Client: The target is a DUF1579 domain-containing protein from Devosia.

Target sequence: MPNHVTVFAILAAALVFTDAAEGKSASRLDLSEWVGEWSASDEQMLTVSLPEKKTLLFEGYATYGANDPDRVASGGVNMGEFSVRVPSSWITDDNEIAFAVGSEGEAIPVDEAEEYDCVIEMRLDWNINWIDVVDNRMCGGLNVSFTGQYEWVVE

Starting minibinder: SKELIKRVLSKFEDLRGVVEELMPILTDEVERTVVSGAFDDISEGLPEALANRNTEEGAIMFVNLKYDIKNLKATALAMIERERGR

Computed backbone of the complex, before any changes:
């Protein structure tokens, strides 16, 4: 049985080296990959910019009912927006970022958020063409949600 | 929570006052319809939120109504200022 043990140990070591060499360094993207205009639907827009070297600006705008002419005519369109500056150090190695929106529009760490704060979670897809967004439904008026898969808007 | 509910109901009464000030001086019929409809939608949402006040859905409704109240109040105040020439 010594040959089987030796082969197993070598394979285990090779797997460890493969994970250490490739998985971690390939998972976090340059900050510039976040930058641009992104849309998940006709009613869900996200603009990301780098106003400072280590700070992202996330500007979200979402509506509910804007595609229904009767709701538009009768004031039945609800909306939500946020504009928050978030330190780039909050981005994980998996290209995920999360924050709550404070009463003055400041970014709050999620673990410091209060019960009814708007919470936004984002992940830049490793394809770099999509930002997946999830909110806690506390980020706008009735039925407004930022949740969606945001594709880069080509002009 | 009871504090969230009290806050939202108070802000709704503030909004009602602003809309009541605006409507007599707002002459554009489209804007009148939009403001009135938006106010009625908020007013109709409050009983539903209250009926669900002990659930997570009810808390979400109150947070959302707070947002809708804030937005309509800001719009209505801007219209008052415009109509009064400031």

Consultant: All structures and binding effects discussed here come from computational prediction, not from laboratory measurement.

Client: On binder helix 3, I60 rests against target R137, while Y67 lies on G80, C139 and G140 and hydrogen-bonds to the E81 backbone. Would I60→D with Y67→S strengthen the grip?

Consultant: No, the predicted grip is far weaker, and the binder cannot be placed reliably. Both replacements remove nonpolar surface, a likely cause, though their effects cannot be separated.

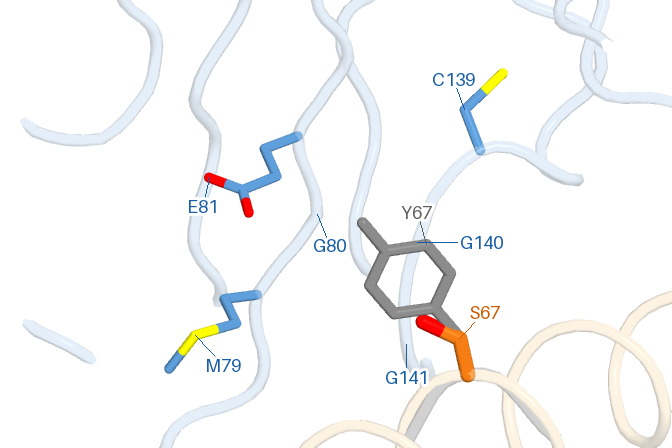
Y67→S is overlaid on the earlier pose near target G80, E81, C139 and G140, with the old side chain gray, the new one orange and target residues blue. Dashes in these pictures mark polar contacts in a single prediction; the text counts only contacts that most of the models share.

Client: Binder V63, on helix 3, touches target Y116 and M138. Does V63→P make the association less stable?

Consultant: Yes, it is predicted to be much less stable. No dependable bound arrangement emerges. Proline lacks the backbone NH that a helix needs, so it probably distorts this one.

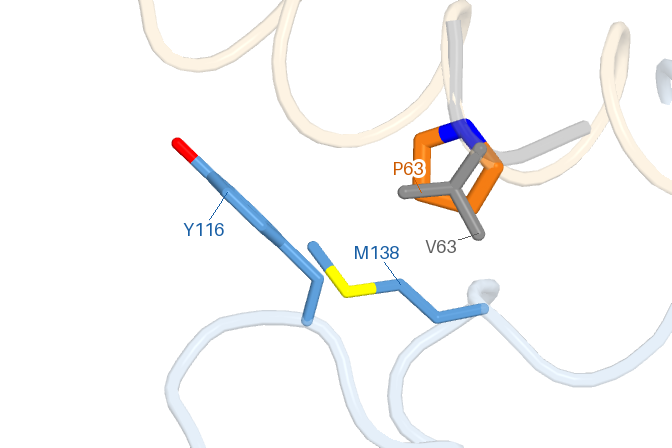
V63→P is overlaid on the earlier pose beside target Y116 and M138.

Client: Binder A38, on helix 2, touches target G75. On helix 3, N64 hydrogen-bonds to the backbone of target R137 and G140 and meets G141 and L142. Does A38→R with N64→F enhance affinity over the baseline?

Consultant: No, predicted affinity is greatly diminished, and the binder's placement is uncertain. Both larger side chains may crowd the target's loops, and phenylalanine cannot supply asparagine's hydrogen bonds.

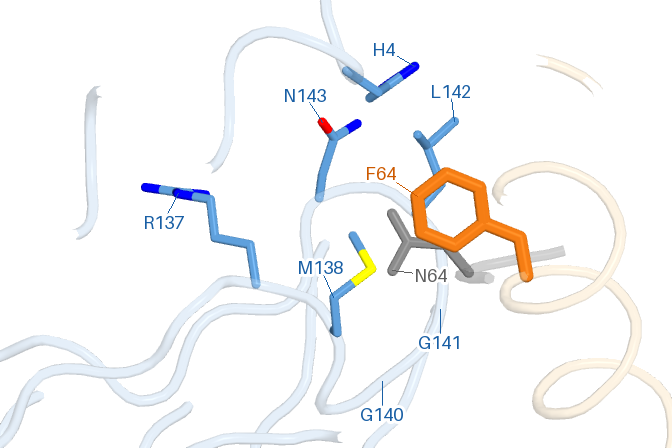
N64→F is shown with target R137, G140, G141 and L142.

Client: Binder D41, on helix 2, only grazes target G75 and G76. Would D41→H strengthen the grip?

Consultant: Yes, it strengthens predicted binding, and this design becomes the baseline. Histidine settles against target G76. The closer fit may help, as may removing a negative charge from beside the loop's backbone carbonyls.

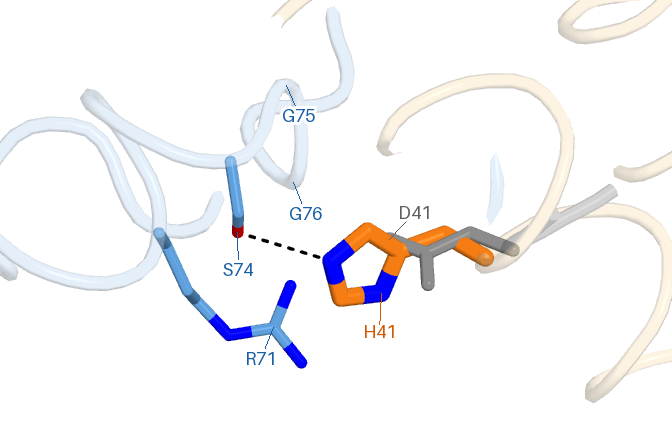
D41→H is shown with target R71, S74, G75 and G76.

Client: Binder V34, also on helix 2, sits against target G75. Does V34→A destabilize the association?

Consultant: Yes, the modelled association is less stable, so valine stays. Alanine only brushes target A73, S74 and G75. Glycine has no side chain to reach across, so the binder probably has to supply the bulk.

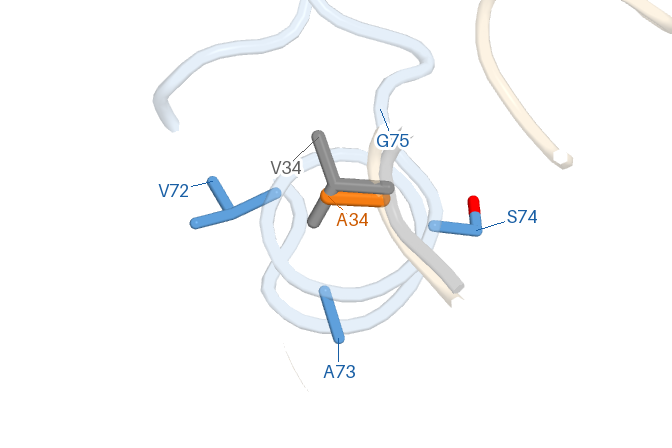
V34→A is shown with target A73, S74 and G75.

Client: On binder helix 3, E57 forms a salt bridge with target R137, and V63 contacts Y116 and M138. Does E57→P with V63→L enhance affinity?

Consultant: No, computed affinity falls sharply, with no trustworthy placement. Proline removes the charge and may disturb the helix, while leucine may fit poorly in valine's space. Either could be responsible.

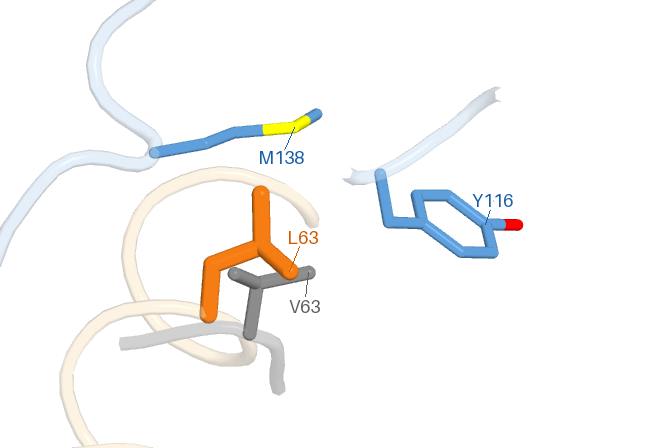
V63→L is overlaid on the earlier pose beside target Y116 and M138.

Client: Binder H41 touches target G76, and A59, on helix 3, touches target Y116. Would H41→L with A59→I tighten the grip?

Consultant: No, predicted binding stays roughly where it was, and the baseline stands. Leucine only skims target G75 and G76, isoleucine still meets Y116, and binder D68 gains a hydrogen bond to target N78. Gains and losses may cancel, or neither replacement may matter much.

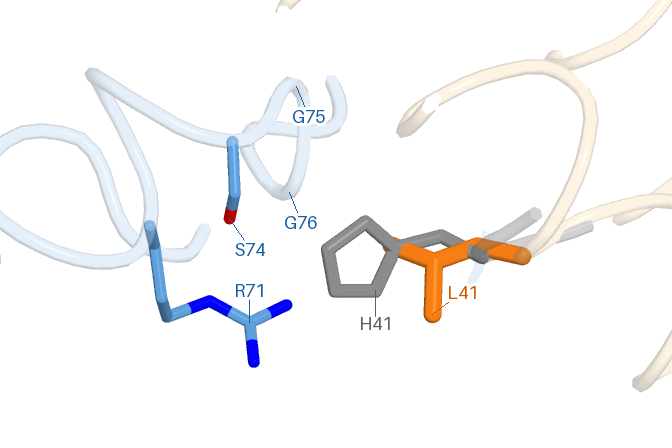
H41→L is shown with target S74, G75 and G76.

Client: Binder N71, on helix 3, scarcely reaches target M79. Does N71→M make the association less stable?

Consultant: No, predicted stability is about the same, and asparagine stays. Methionine grazes target E81 instead, apparently trading one marginal contact for another.

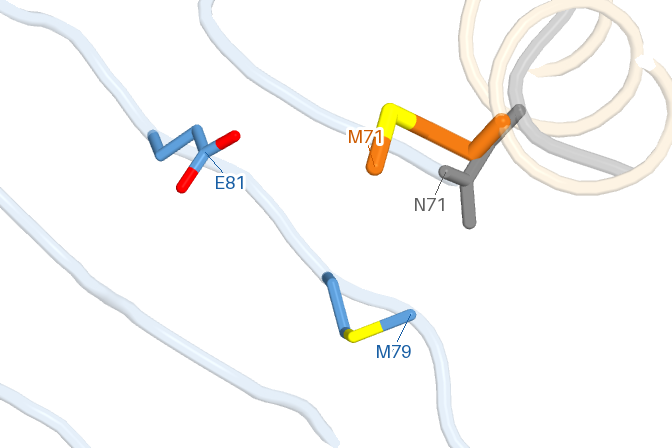
N71→M is shown with target M79 and E81.

Client: Binder G45, on helix 2, has no consistent target contact, while A59 lies against target Y116. Does G45→D with A59→I enhance affinity?

Consultant: Yes, predicted affinity is enhanced, and both replacements join H41 in the baseline. D45 reaches target L142, binder L65 loses its contact there, and I59 stays against Y116. Replacing glycine may steady the helix, and isoleucine may cover the aromatic ring better. The earlier design containing A59→I shows no gain, which hints at G45→D, but neither replacement appears alone.

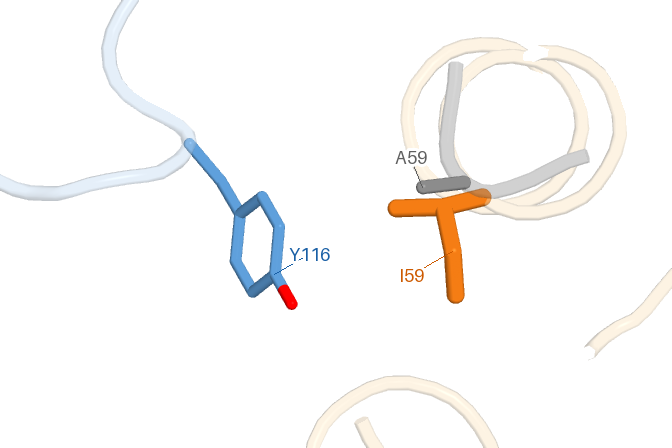
A59→I is shown with target Y116.

Client: In this baseline, binder V34 touches target G75, and M61, on helix 3, touches target L142. Would V34→I with M61→V strengthen the grip?

Consultant: No, expected binding hardly moves, so neither is kept. Both new side chains retain those partners, though binder D45 loses touch with L142. These positions seem to tolerate some variation in hydrophobic shape.

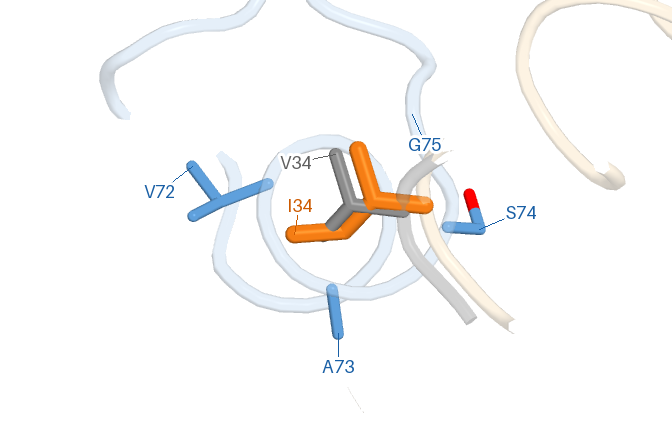
V34→I is shown with target A73, S74 and G75.

Client: Binder M23, on helix 1, makes no lasting contact with the target. Does M23→L destabilize the association?

Consultant: No, computed stability is similar, and methionine stays. Leucine does not engage the target either, which probably explains the lack of effect.

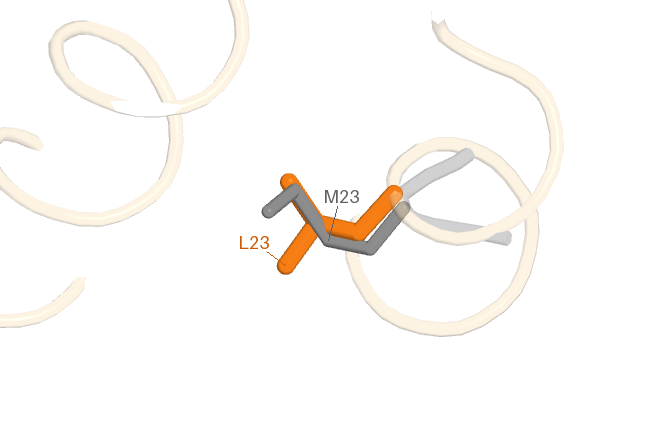
M23→L is shown with no target residue close enough to draw.

Client: Binder T27 sits in a loop with no regular target contact, while H41 now hydrogen-bonds to target S74 besides touching G76. Does T27→Q with H41→W enhance affinity?

Consultant: No, predicted affinity is comparable, and the baseline holds. Q27 remains unengaged. Tryptophan lies against target R71 and G76 and hydrogen-bonds to both the backbone and side chain of S74. The contacts don't explain why this brings no gain.

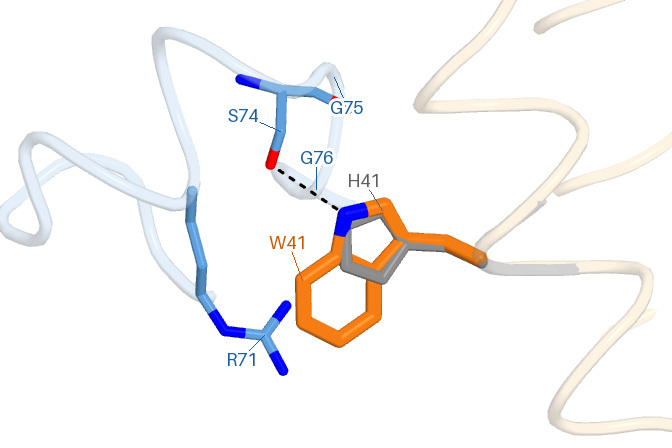
H41→W is shown with target R71, S74 and G76.

Client: Binder D68, on helix 3, touches target N78 and G141 and hydrogen-bonds to the L142 backbone. Would D68→N strengthen the grip?

Consultant: No, it weakens the predicted grip, so aspartate stays. Asparagine keeps the L142 bond and forms one to N78, but its neighbors shift. Binder Y67 leaves target M138 for G80 and the E81 backbone, and binder N71 loses a hydrogen bond to the backbone of target M79. The charged carboxylate may be the better partner for a backbone NH, holding this stretch in position.

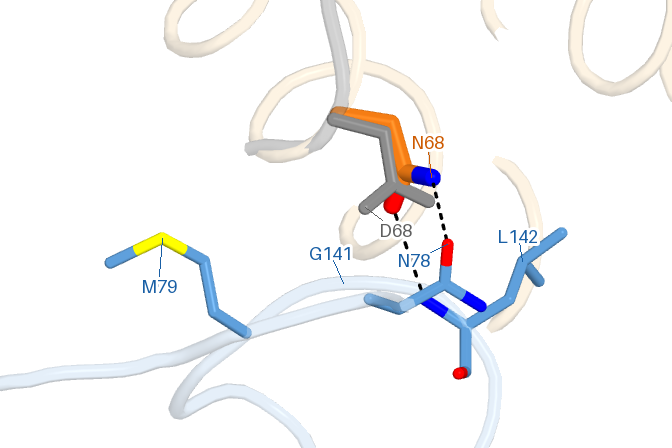
D68→N is shown with target N78, M79, G141 and L142.

Client: Binder D45 rests on target L142, and binder N71 has that backbone bond to target M79. Does D45→E with N71→V make the association less stable?

Consultant: Yes, far less stable in the prediction, so both are dropped. Glutamate still meets L142, but valine loses the hydrogen bond and only grazes M79. Binder H41 loses its bond to target S74 and I60 its contact with R137, although D68 gains a bond to N78. Since methionine is tolerated at 71 in an earlier baseline, valine's branching, which suits helices poorly, may matter beyond the lost bond. The longer glutamate could also contribute.

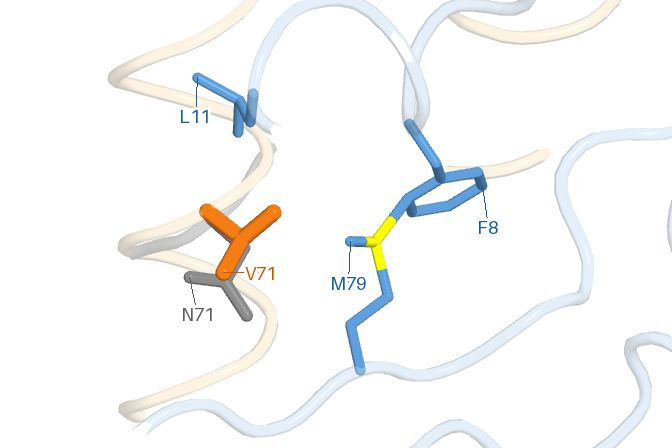
N71→V is shown with target F8, L11 and M79.

Client: The binder's own M79, on helix 3, has no persistent target contact. Does M79→L enhance affinity?

Consultant: No, modelled affinity is comparable, and the replacement is not kept. Leucine likewise finds no partner, so this position probably lies outside the interface.

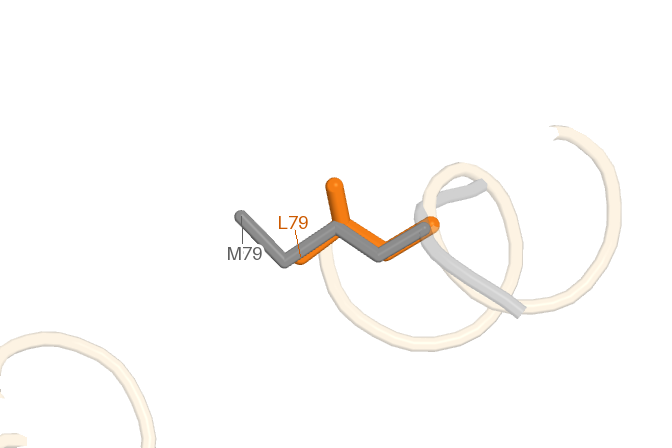
Binder M79→L is shown with no target residue close enough to draw.

Client: Binder E57 still forms its salt bridge with target R137. Would E57→Q strengthen the grip?

Consultant: No, predicted binding weakens, and glutamate stays. Glutamine has no stable contact with the target. It is similar in size but neutral, suggesting that charge is what holds the arginine.

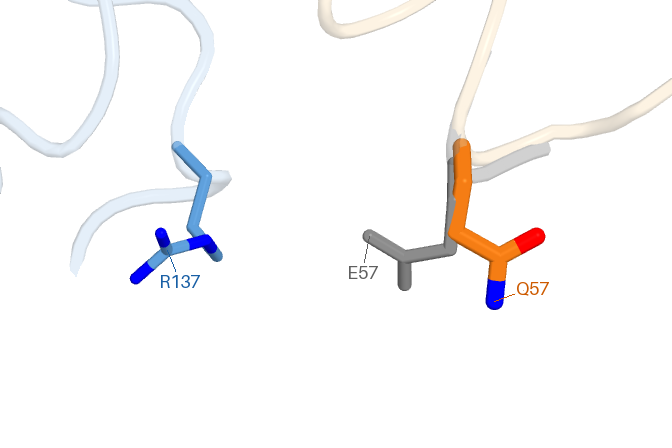
E57→Q is shown with target R137.

Client: Does E57→L, at that same salt bridge, destabilize the association?

Consultant: Yes, the computed association is less stable, so the baseline stands. Leucine also fails to engage target R137, so hydrophobic bulk seems no substitute for the charge.

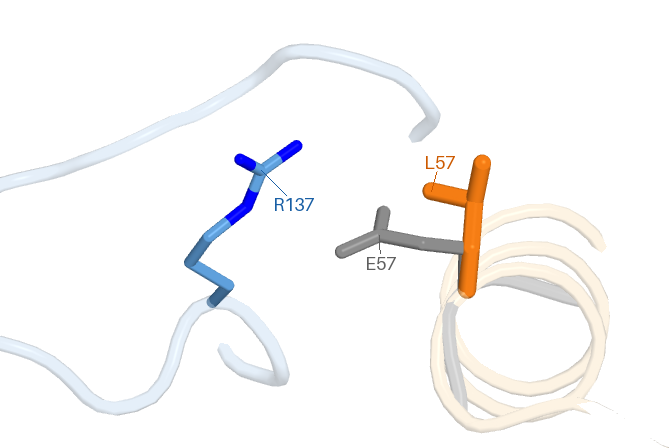
E57→L is shown with target R137.

Client: Which design comes out best overall?

Consultant: The one carrying D41→H, G45→D and A59→I. Its interface is modelled with confidence, and it is predicted to bind far better than the starting design.

Final sequence: SKELIKRVLSKFEDLRGVVEELMPILTDEVERTVVSGAFDHISEDLPEALANRNTEEGIIMFVNLKYDIKNLKATALAMIERERGR

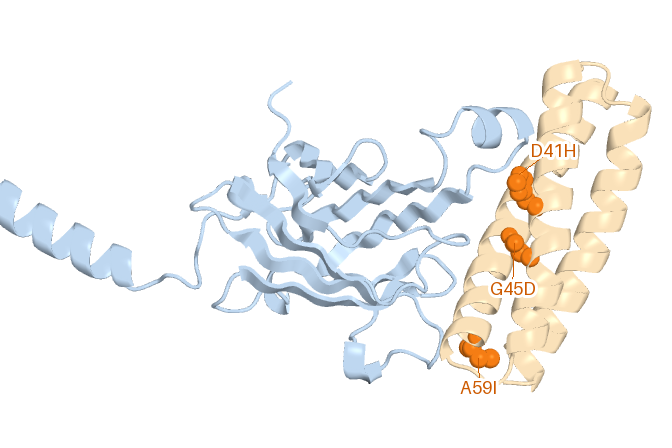
The final complex is shown with the target pale blue, the binder pale orange and the side chains that differ from the start as orange spheres.

Client: What does this target want from a binder?

Consultant: The predictions favor a helix 3 that hydrogen-bonds to exposed target backbone: binder N64 to R137 and G140, Y67 to M138, D68 to L142, and N71 to target M79. Acidic side chains are preferred at binder 57, facing target R137, and at 68, since the matching amide lowers predicted binding at each. Around them, the favored design has hydrophobic residues: binder L4, I59 and V63 on target Y116, I60 on R137, and M61 on L142.

On helix 2, the predictions favor valine or a similar hydrophobe at 34 and probably a small residue at 38, both against target G75. Histidine is preferred over aspartate at 41, beside target S74 and G76, with no evident benefit from a larger ring. Aspartate at 45, against target L142, is supported only together with I59.

They argue against proline at binder 63, alanine at 34, and removing the charge at 57 or 68. Small polar residues at 60 and 67, bulky ones at 38 and 64, E57→P with V63→L, and D45→E with N71→V are also disfavored, though that evidence comes only from paired replacements.